The target is a bacterial pyrroline-5-carboxylate reductase catalytic N-terminal domain-containing protein.

Target sequence: MSSSTIAILGNGNVGTALAKGFAARGDRVVFGSRDTGGEKIRAALAAVPGSTAASLVDAARQADSAVIALPWASLKAALTPALADALAGKTVIDAVNPVDFSSGQPVLALGFTDSAGETAQRLLPRSLVVKAFNIITASHMVQPKLPDGEPDMFIAGNDAGAKAEVAAILRSFGWRSAIDLGGIEQARLLEPLAMIWIRYGFGNNHWTHGFSLLNRKPA

Starting minibinder: MDLEKLLEIDDAKNEPVELKDLDGSGQEILREKRKGDFLFLVVRYRGKIKLVVAKELEDGTYRVALVRRVESPDEVTPSTIRALSAELSFSEAY

This is the structural model for those sequences.
């Protein structure tokens, strides 16, 4: 299905980078934004020719599938019952990392027995939430070629069909892998893995790094 | 958008601005601090106090990362600067 409509809920660097990937493969991109007339959404539209903007709900209603690329702090307010209705039955990619900066250092806002992926799935109970893309810089979410090799991507979600759809998206973006960790509760592992990525980024002022699973079982 | 127009907004993000206009824009700079690539300005503008955070770009211009109204300069503490610097740095990568 090369001619799908994708709602990008969020117009920061992650949303824009993923939007470019979808547009490059021929999909129609609709950015969902609370402020459809602001400078940030105008910059996103300019970066993705042919894209449009709408409210979160209207973008979701137009779409075959969606990406959550919102800040963690905005997630619960953004995932309203109306948005959940608009996303019912649809694959929803969750790229959110629940990072709290209030201490001056990045820490997870929740963990152990919960995750941002599970939070999104609870707020979107009729959607097919898949955790993906959360362990690499926005600019390398599409065409992830690094000087030292190719990184791997891990995914988690409760619906096998939705995970297959996301794996196909990852392949179309140039990823060599979509390593399936199981149900959405495995976001409890992926979000701390993102914290390792973040910790290295801050400690080295270097953000274009990634992870590879060495000696991976052959396909 | 110029800085004077941006200062009329209580919460603005990711606006291009040239900070060479600070001396002539009718605001009073109450505090200025740098942390990494970010410049933190606490200004009084038309009776309101605002925090302006701007990222210095490679060409020497600035992009405003945040404008936020505050009640006093005392709300902009070293811990506030550290937290915002970390969050804004992260949002550059993610």
């Amino acid at each position: 299905m090369s001619s799908s409509t994708i709602a990008i809920l969020g117009n920061g660097n992650v949303g824009t980078a993923l939007a470019k990937g979808f547009a490059a493969r021929g999909d129609r991109v609709v950015f969902g934004s609370r402020d459809t007339g602001g400078e940030k959404i105008r910059a996103a539209l300019a970066a993705v020719p042919g894209s449009t903007a709408a409210s979160l709900v209207d973008a979701a209603r137009q779409a075959d599938s969606a990406v959550i690329a919102l800040p963690w702090a905005s997630l619960k307010a953004a995932l309203t019952p109306a948005l959940a209705d608009a996303l019912a039955g649809k694959t929803v990619i969750d790229a959110v990392n629940p990072v709290d900066f209030s201490s001056g250092q990045p820490v997870l806002a929740l963990g152990f027995t919960d995750s941002a992926g599970e939070t999104a799935q609870r707020l979107l109970p009729r959607s097919l939430v898949v955790k993906a893309f959360n362990i690499i810089t926005a600019s390398h979410m599409v065409q992830p070629k690094l000087p030292d090799g190719e990184p791997d991507m891990f995914i988690a979600g409760n619906d096998a069909g939705a995970k297959a759809e996301v794996a196909a998206i990852l392949r179309s973006f140039g990823w060599r892998s979509a390593i399936d960790l199981g149900g959405i509760e495995q976001a409890r592992l992926l979000e701390p893995l993102a914290m390792i990525w973040i910790r290295y980024g801050f400690g080295n002022n270097h953000w274009t790094h990634g992870f590879s699973l060495l000696n991976r079982k052959p396909a | 958008m110029d800085l004077e127009k941006l200062l009329e907004i209580d919460d603005a993000k990711n606006e291009p601005v040239e900070l060479k206009d600070l001396d002539g824009s009718g605001q009073e700079i109450l505090r200025e601090k740098r942390k990494g690539d970010f410049l933190f300005l606490v200004v009084r503008y038309r009776g309101k106090i605002k925090l302006v955070v701007a990222k210095e770009l490679e060409d020497g211009t600035y992009r405003v990362a945040l404008v936020r109204r505050v009640e006093s300069p005392d709300e902009v503490t070293p811990s506030t600067i550290r937290a915002l610097s970390a969050e804004l740095s992260f949002s550059e990568a993610y």

All structures and binding outcomes here come from computational prediction, and none is measured in the lab.

## Variant 1: Ile9Arg and Phe90Tyr

Binder Ile9, in helix 1, has no consistent target contact, while Phe90, in helix 3, rests against target Phe101, Ile198, Phe202 and Trp207. As long as Ile9Arg and Phe90Tyr are included, the binder is predicted to outbind the starting design.

Tyr90 stays against target Phe101, Ile198 and Phe202 and adds a hydrogen bond to Asn97. Binder Arg9 finds no steady partner. The new hydroxyl plausibly suits the polar edge of this hydrophobic patch, although neither change is tested alone. Both carry forward as the current lead.

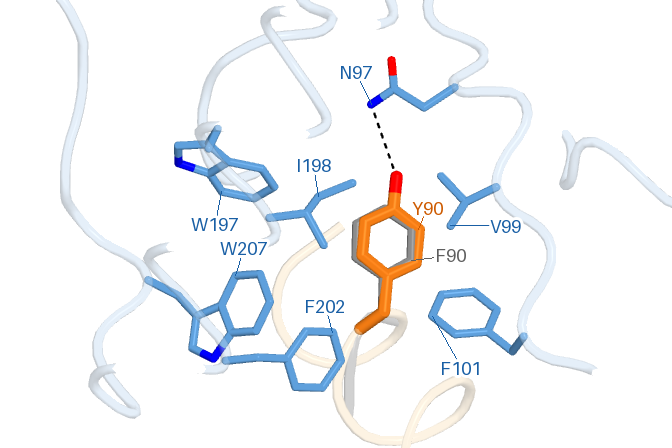
Phe90Tyr, with the old side chain gray, the new one orange, and target residues including Asn97, Phe101, Ile198 and Phe202 blue. Each close-up shows one of several predicted models, with close polar atoms joined by dashes; the text follows the consensus of the predictions, so the two can differ.

## Variant 2: Ser89Ile

Binder Ser89, in helix 3, touches target Phe202. The Ser89Ile variant looks like a worse binder than the current lead in the prediction.

Ile89 meets target Trp207 instead, and binder Glu15 loses contact with target Glu39. A larger, beta-branched side chain may fit this helical position poorly. Ser89 stays.

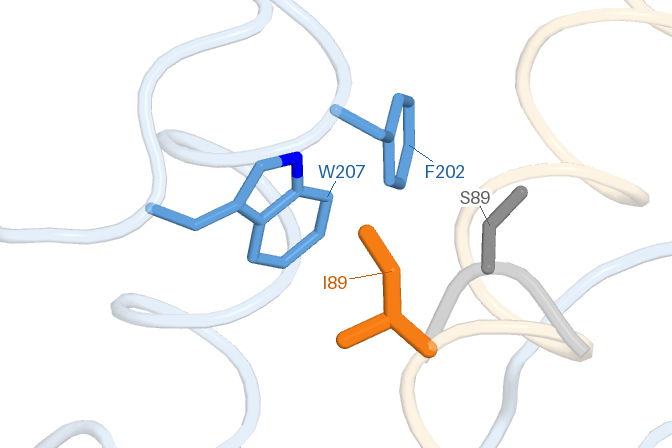
Ser89Ile beside target Phe202 and Trp207.

## Variant 3: Glu87Gln

Binder Glu87, in helix 3, lies against target Phe101. Should Glu87Gln be adopted, the target is expected to be held about as tightly as by the current lead.

Glutamine has nearly the same shape and keeps that contact, which suggests the negative charge matters little. The change is not kept.

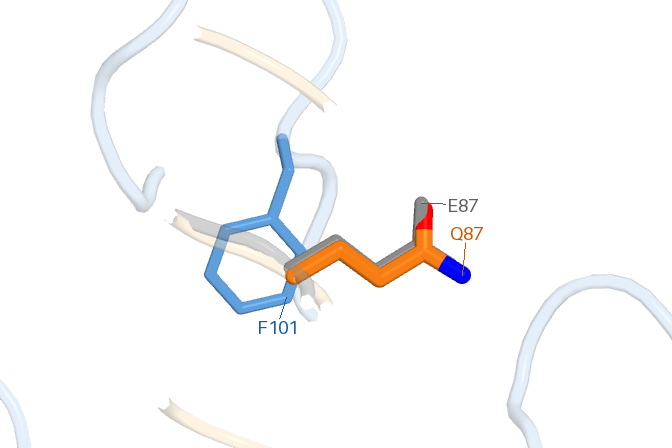
Glu87Gln beside target Phe101.

## Variant 4: Ala86Gly

Binder Ala86, in helix 3, sits against target Phe101 and Phe202. When Ala86Gly is modeled, the complex is about as stable as with the current lead.

Glycine only grazes the two rings, and binder Glu15 loses contact with target Glu39. The alanine methyl seems to contribute little, but removing it brings no advantage, so Ala86 remains.

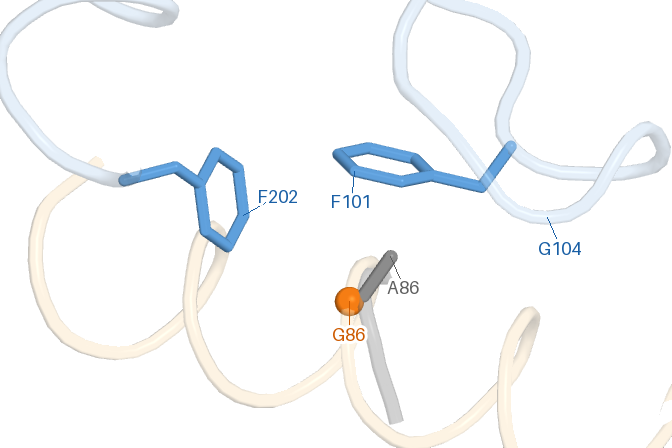
Ala86Gly with target Phe101, Gly104 and Phe202.

## Variant 5: Tyr94Ala

Tyr94, in the binder's terminal loop, nestles against target Val14, Asn134, Met141 and Trp197 and hydrogen-bonds to the backbone of target Ala95. As long as Tyr94Ala is included, the binder is predicted to underperform the current lead.

Ala94 loses these contacts and takes over a backbone hydrogen bond to target Ala138 from binder Ala93. A methyl group probably cannot fill the space the ring leaves. Tyr94 stays.

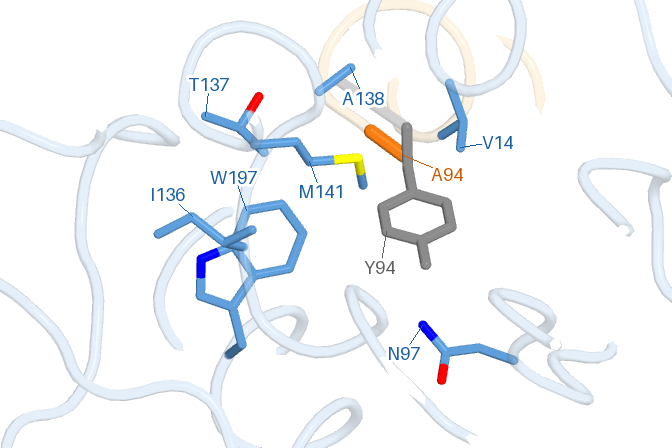
Tyr94Ala with target Val14, Ala138, Met141 and Trp197.

## Variant 6: Tyr94Val

Valine now replaces binder Tyr94, which reaches target Val14, Ala95, Asn134, Met141 and Trp197. The modeled Tyr94Val variant looks like a worse binder than the current lead.

Val94 still touches target Trp197, and its backbone bonds to Thr137 and Ala138. Binder Ala86 loses its contact with target Phe202, while binder Tyr90 and Ala93 lose their hydrogen bonds to target Asn97 and Ala138, respectively. Hydrophobicity alone apparently cannot replace tyrosine's reach and hydroxyl. The change is dropped.

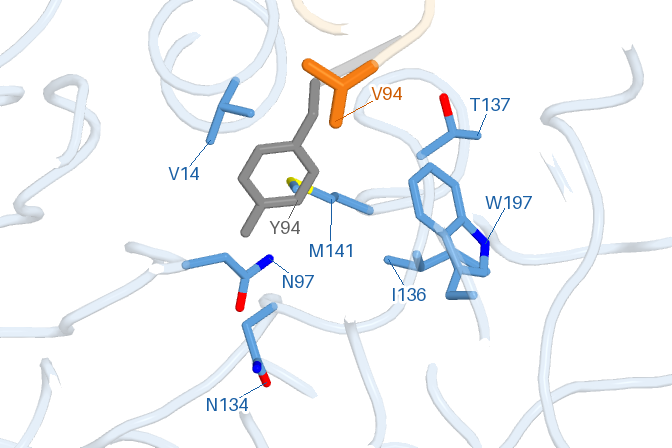
Tyr94Val with target Val14, Asn134, Thr137, Met141 and Trp197.

## Variant 7: Ala93Lys

Binder Ala93, at the end of helix 3, touches target Trp207 and hydrogen-bonds through its backbone to target Thr137 and Ala138. Should Ala93Lys be adopted, the predicted hold on the target stays about level with the current lead's.

Lys93 preserves all of these contacts. Binder Tyr94 gains a hydrogen bond to the backbone of target Phe133, while binder Ala86 loses target Phe202. Position 93 likely works mainly through its backbone. Alanine is retained.

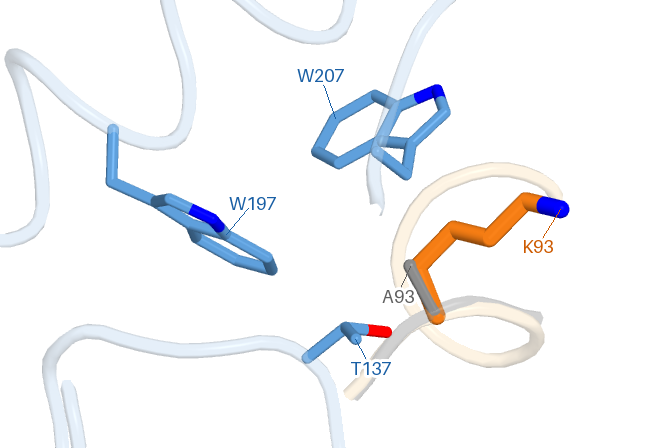
Ala93Lys with target Thr137, Trp197 and Trp207.

## Variant 8: Glu87Ile

Isoleucine replaces binder Glu87, the helix 3 residue resting on target Phe101. When Glu87Ile is modeled, the complex is strongly destabilized relative to the current lead.

The binder cannot be placed reliably, so no contacts are available to explain the result. Since glutamine is tolerated, lost charge is an unlikely cause. Beta-branching in the helix or lost polarity could be responsible. Glu87 stays.

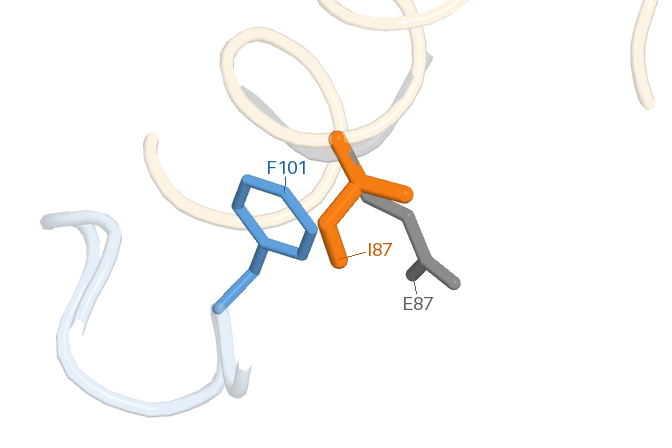
Glu87Ile laid onto the earlier design's pose, beside target Phe101.

## Variant 9: Lys13Ser

Binder Lys13 lies in a loop and makes no lasting contact with the target. As long as Lys13Ser is included, the binder is expected to outbind the current lead.

Ser13 only brushes target Glu39, but binder Met1 and Leu6 now lean on that residue, and binder Asp11 hydrogen-bonds to its backbone. The like-charged binder Glu15 no longer presses against it. The smaller side chain may let this region settle more favorably on the target. Ser13 joins the current lead.

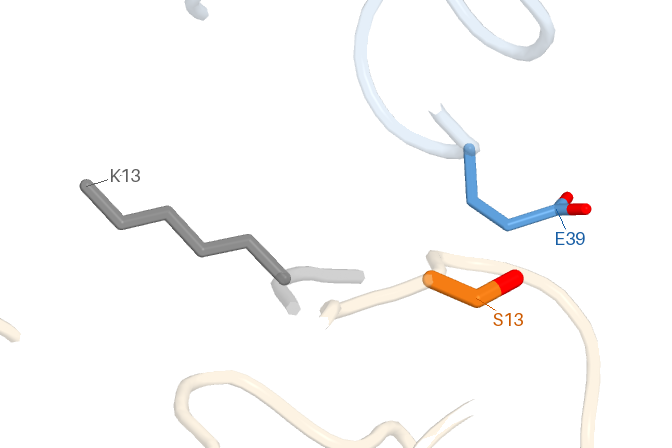
Lys13Ser near target Glu39, with the old binder laid onto the new pose.

## Variant 10: Met1Thr and Ala83Leu

Binder Met1, at the N-terminus, touches target Glu39, and binder Ala83, in helix 3, touches target Ser102. The variant with Met1Thr and Ala83Leu looks like a weaker predicted binder than the current lead.

Leu83 reaches target Phe101 as well as Ser102, and binder Tyr90 picks up target Val99. However, binder Thr1 has no steady contact, and Leu6 loses target Glu39. The N-terminal losses may outweigh the added packing, though the two changes cannot be separated. Neither is kept.

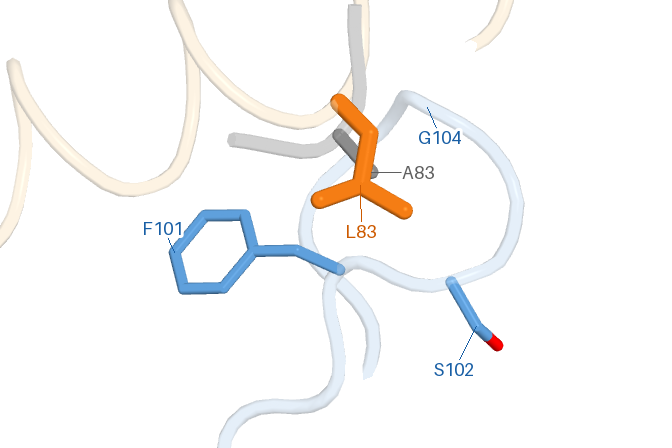
Ala83Leu with target Phe101, Ser102 and Gly104.

## Variant 11: Asp23Lys

Binder Asp23, in helix 2, has no regular partner on the target. Should Asp23Lys be adopted, the target is predicted to be held more tightly than by the current lead.

Lys23 has no partner either. Binder Asp11 now touches target Gly38 but also nears the like-charged target Asp35. Binder Ala12 meets target Lys40, and binder Met1 leaves target Glu39. The charge reversal may act indirectly, but the contacts do not clearly explain the gain. Lys23 carries forward.

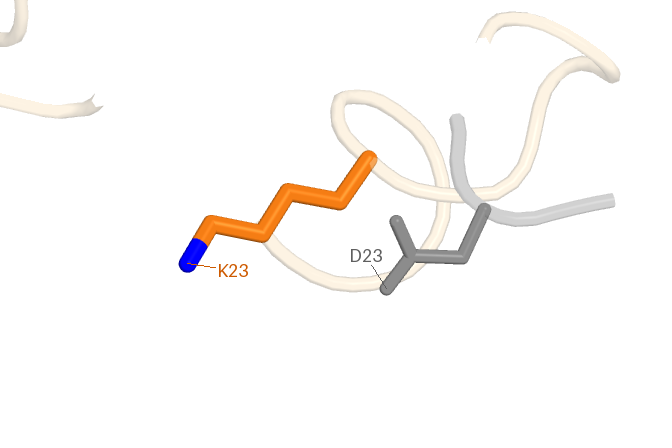
Asp23Lys, with the old binder laid onto the new pose and no target residue close enough to draw.

## Variant 12: Ala86Asn and Tyr90Trp

In helix 3, binder Ala86 touches target Phe101, while binder Tyr90 hydrogen-bonds to target Asn97 and sits among Phe101, Ile198, Phe202 and Trp207. When Ala86Asn and Tyr90Trp are modeled together, the complex is far less stable than with the current lead.

Asn86 adds target Phe202 and a hydrogen bond to the Gly104 backbone. Trp90 keeps the hydrophobic contacts and touches target Val99 and Asn97, but the hydrogen bond to Asn97 passes to binder Tyr94. Binder Ala83 and Ser89 lose target Ser102 and Phe202, respectively. Extra bulk may unseat the helix, though neither change can be blamed alone. Both are dropped.

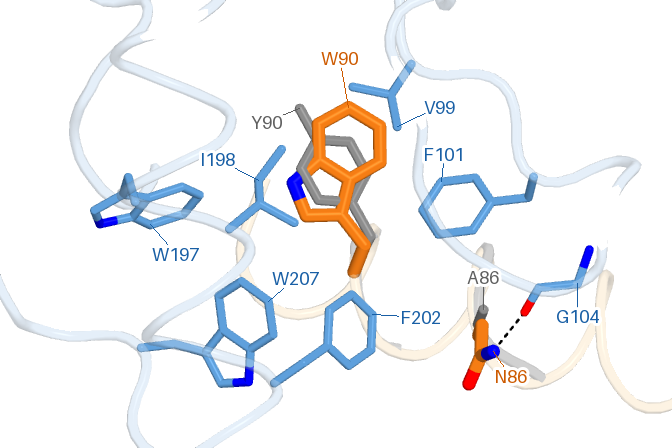
Ala86Asn and Tyr90Trp with target Val99, Phe101, Gly104, Ile198, Phe202 and Trp207.

## Variant 13: Lys35His and Tyr94Pro

Binder Lys35, in strand 1, makes no steady target contact, whereas Tyr94 engages target Val14, Ala95, Asn134, Met141 and Trp197. As long as Lys35His and Tyr94Pro are included, predicted binding falls far short of the current lead's.

Binder His35 remains unengaged. Pro94 leaves the tyrosine site for target Trp207 and backbone bonds with Thr137, Ala138 and Ser139. Binder Ala93 loses its bonds to target Thr137 and Ala138 and replaces binder Glu92 in bonding to target Asn13. This pattern suggests that the tail slips by one residue. Neither change is kept.

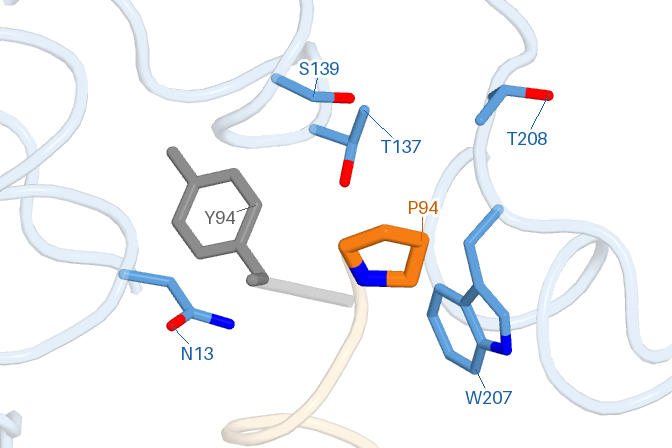
Tyr94Pro with target Asn13, Thr137, Ser139 and Trp207, the old binder laid onto the new pose.

## Variant 14: Tyr94Pro

Proline alone now replaces binder Tyr94, removing the ring beside target Val14, Asn134, Met141 and Trp197. In the prediction, the Tyr94Pro variant looks like a far worse binder than the current lead.

The Pro94 backbone bonds to target Thr137 and Ser139, and target Asn13 again trades binder Glu92 for Ala93. Binder Tyr90 also loses target Phe202. Proline is enough to cause a large drop, probably because it both vacates the tyrosine site and constrains the backbone. Tyr94 stays.

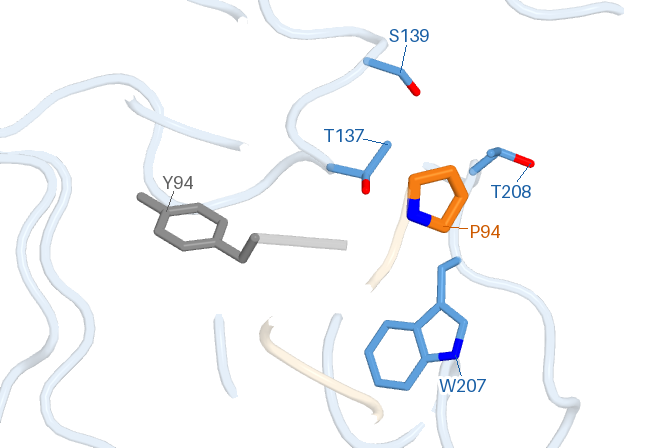
Tyr94Pro with target Thr137, Ser139, Trp207 and Thr208, the old binder laid onto the new pose.

## Variant 15: Ala86Lys

In the current lead, Ala86 of helix 3 touches target Phe101. Should Ala86Lys be adopted, the target is expected to be held about equally tightly.

Lys86 reaches target Phe202 too, presumably with its aliphatic stem. With glycine also neutral, this position seems tolerant of size. The current lead is unchanged.

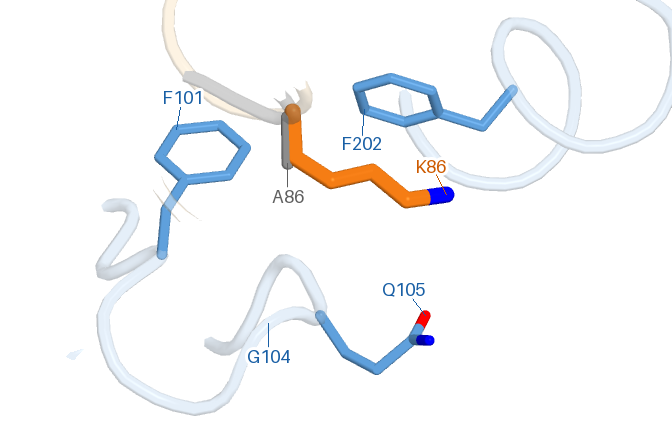
Ala86Lys with target Phe101, Gly104, Gln105 and Phe202.

## Variant 16: Tyr94Ser

Serine replaces binder Tyr94, which hydrogen-bonds to target Ala95 and lies against Val14, Asn134, Met141 and Trp197. When Tyr94Ser is modeled, the complex is destabilized relative to the current lead.

Of those partners, Ser94 keeps only Trp197, and it takes the backbone bond to target Ala138 from binder Ala93. A hydroxyl seems insufficient without the ring to fill the site and extend its reach. The change is dropped.

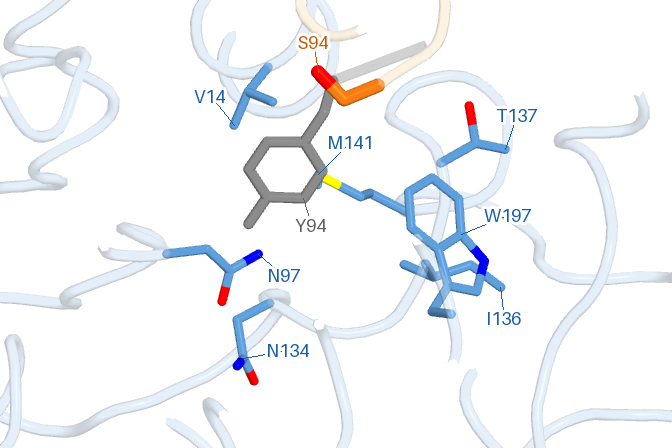
Tyr94Ser with target Val14, Asn134, Met141 and Trp197.

## The resulting design

The best design is variant 11, which combines Ile9Arg, Lys13Ser, Asp23Lys and Phe90Tyr. It is predicted to bind far better than the start, with a confidently modeled interface.

Final sequence: MDLEKLLERDDASNEPVELKDLKGSGQEILREKRKGDFLFLVVRYRGKIKLVVAKELEDGTYRVALVRRVESPDEVTPSTIRALSAELSYSEAY

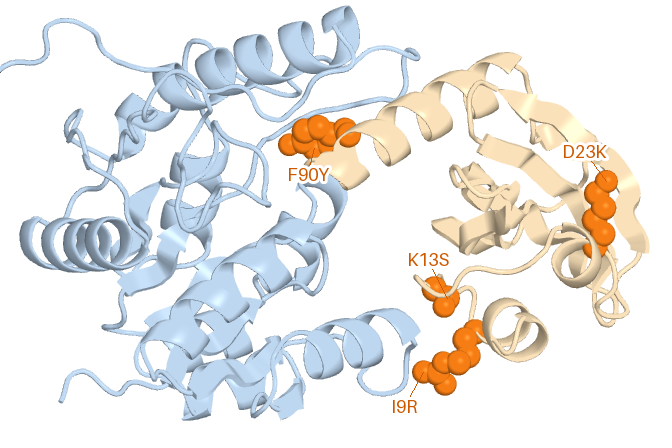
The whole final complex, with the target pale blue, the binder pale orange, and side chains that differ from the start as orange spheres.

## What the target favors

The predictions favor two aromatic anchors near the binder's C-terminus. Tyr94 fills the site lined by target Val14, Asn134, Met141 and Trp197 and bonds to the Ala95 backbone. Binder Tyr90 covers target Phe101, Ile198, Phe202 and Trp207 and bonds to Asn97, although its advantage over phenylalanine is seen only alongside Ile9Arg. Between the anchors, the backbone of binder residues 91 to 93 bonds to target Asn13, Thr137 and Ala138.

A second patch sets binder Leu6, Arg9, Asp11 and Ala12 against the target stretch from Asp35 to Lys40, including a salt bridge from binder Arg9 to target Asp35 in the final model. Serine at binder position 13 and lysine at 23 are favored, perhaps because they support this patch indirectly.

Elsewhere in the binder, position 86 accepts alanine, glycine or lysine, 93 accepts alanine or lysine, and 87 suits glutamate or glutamine. The predictions argue against isoleucine at 87 or 89, against the pairs Met1Thr with Ala83Leu and Ala86Asn with Tyr90Trp, and against replacing Tyr94 with a small residue, above all proline.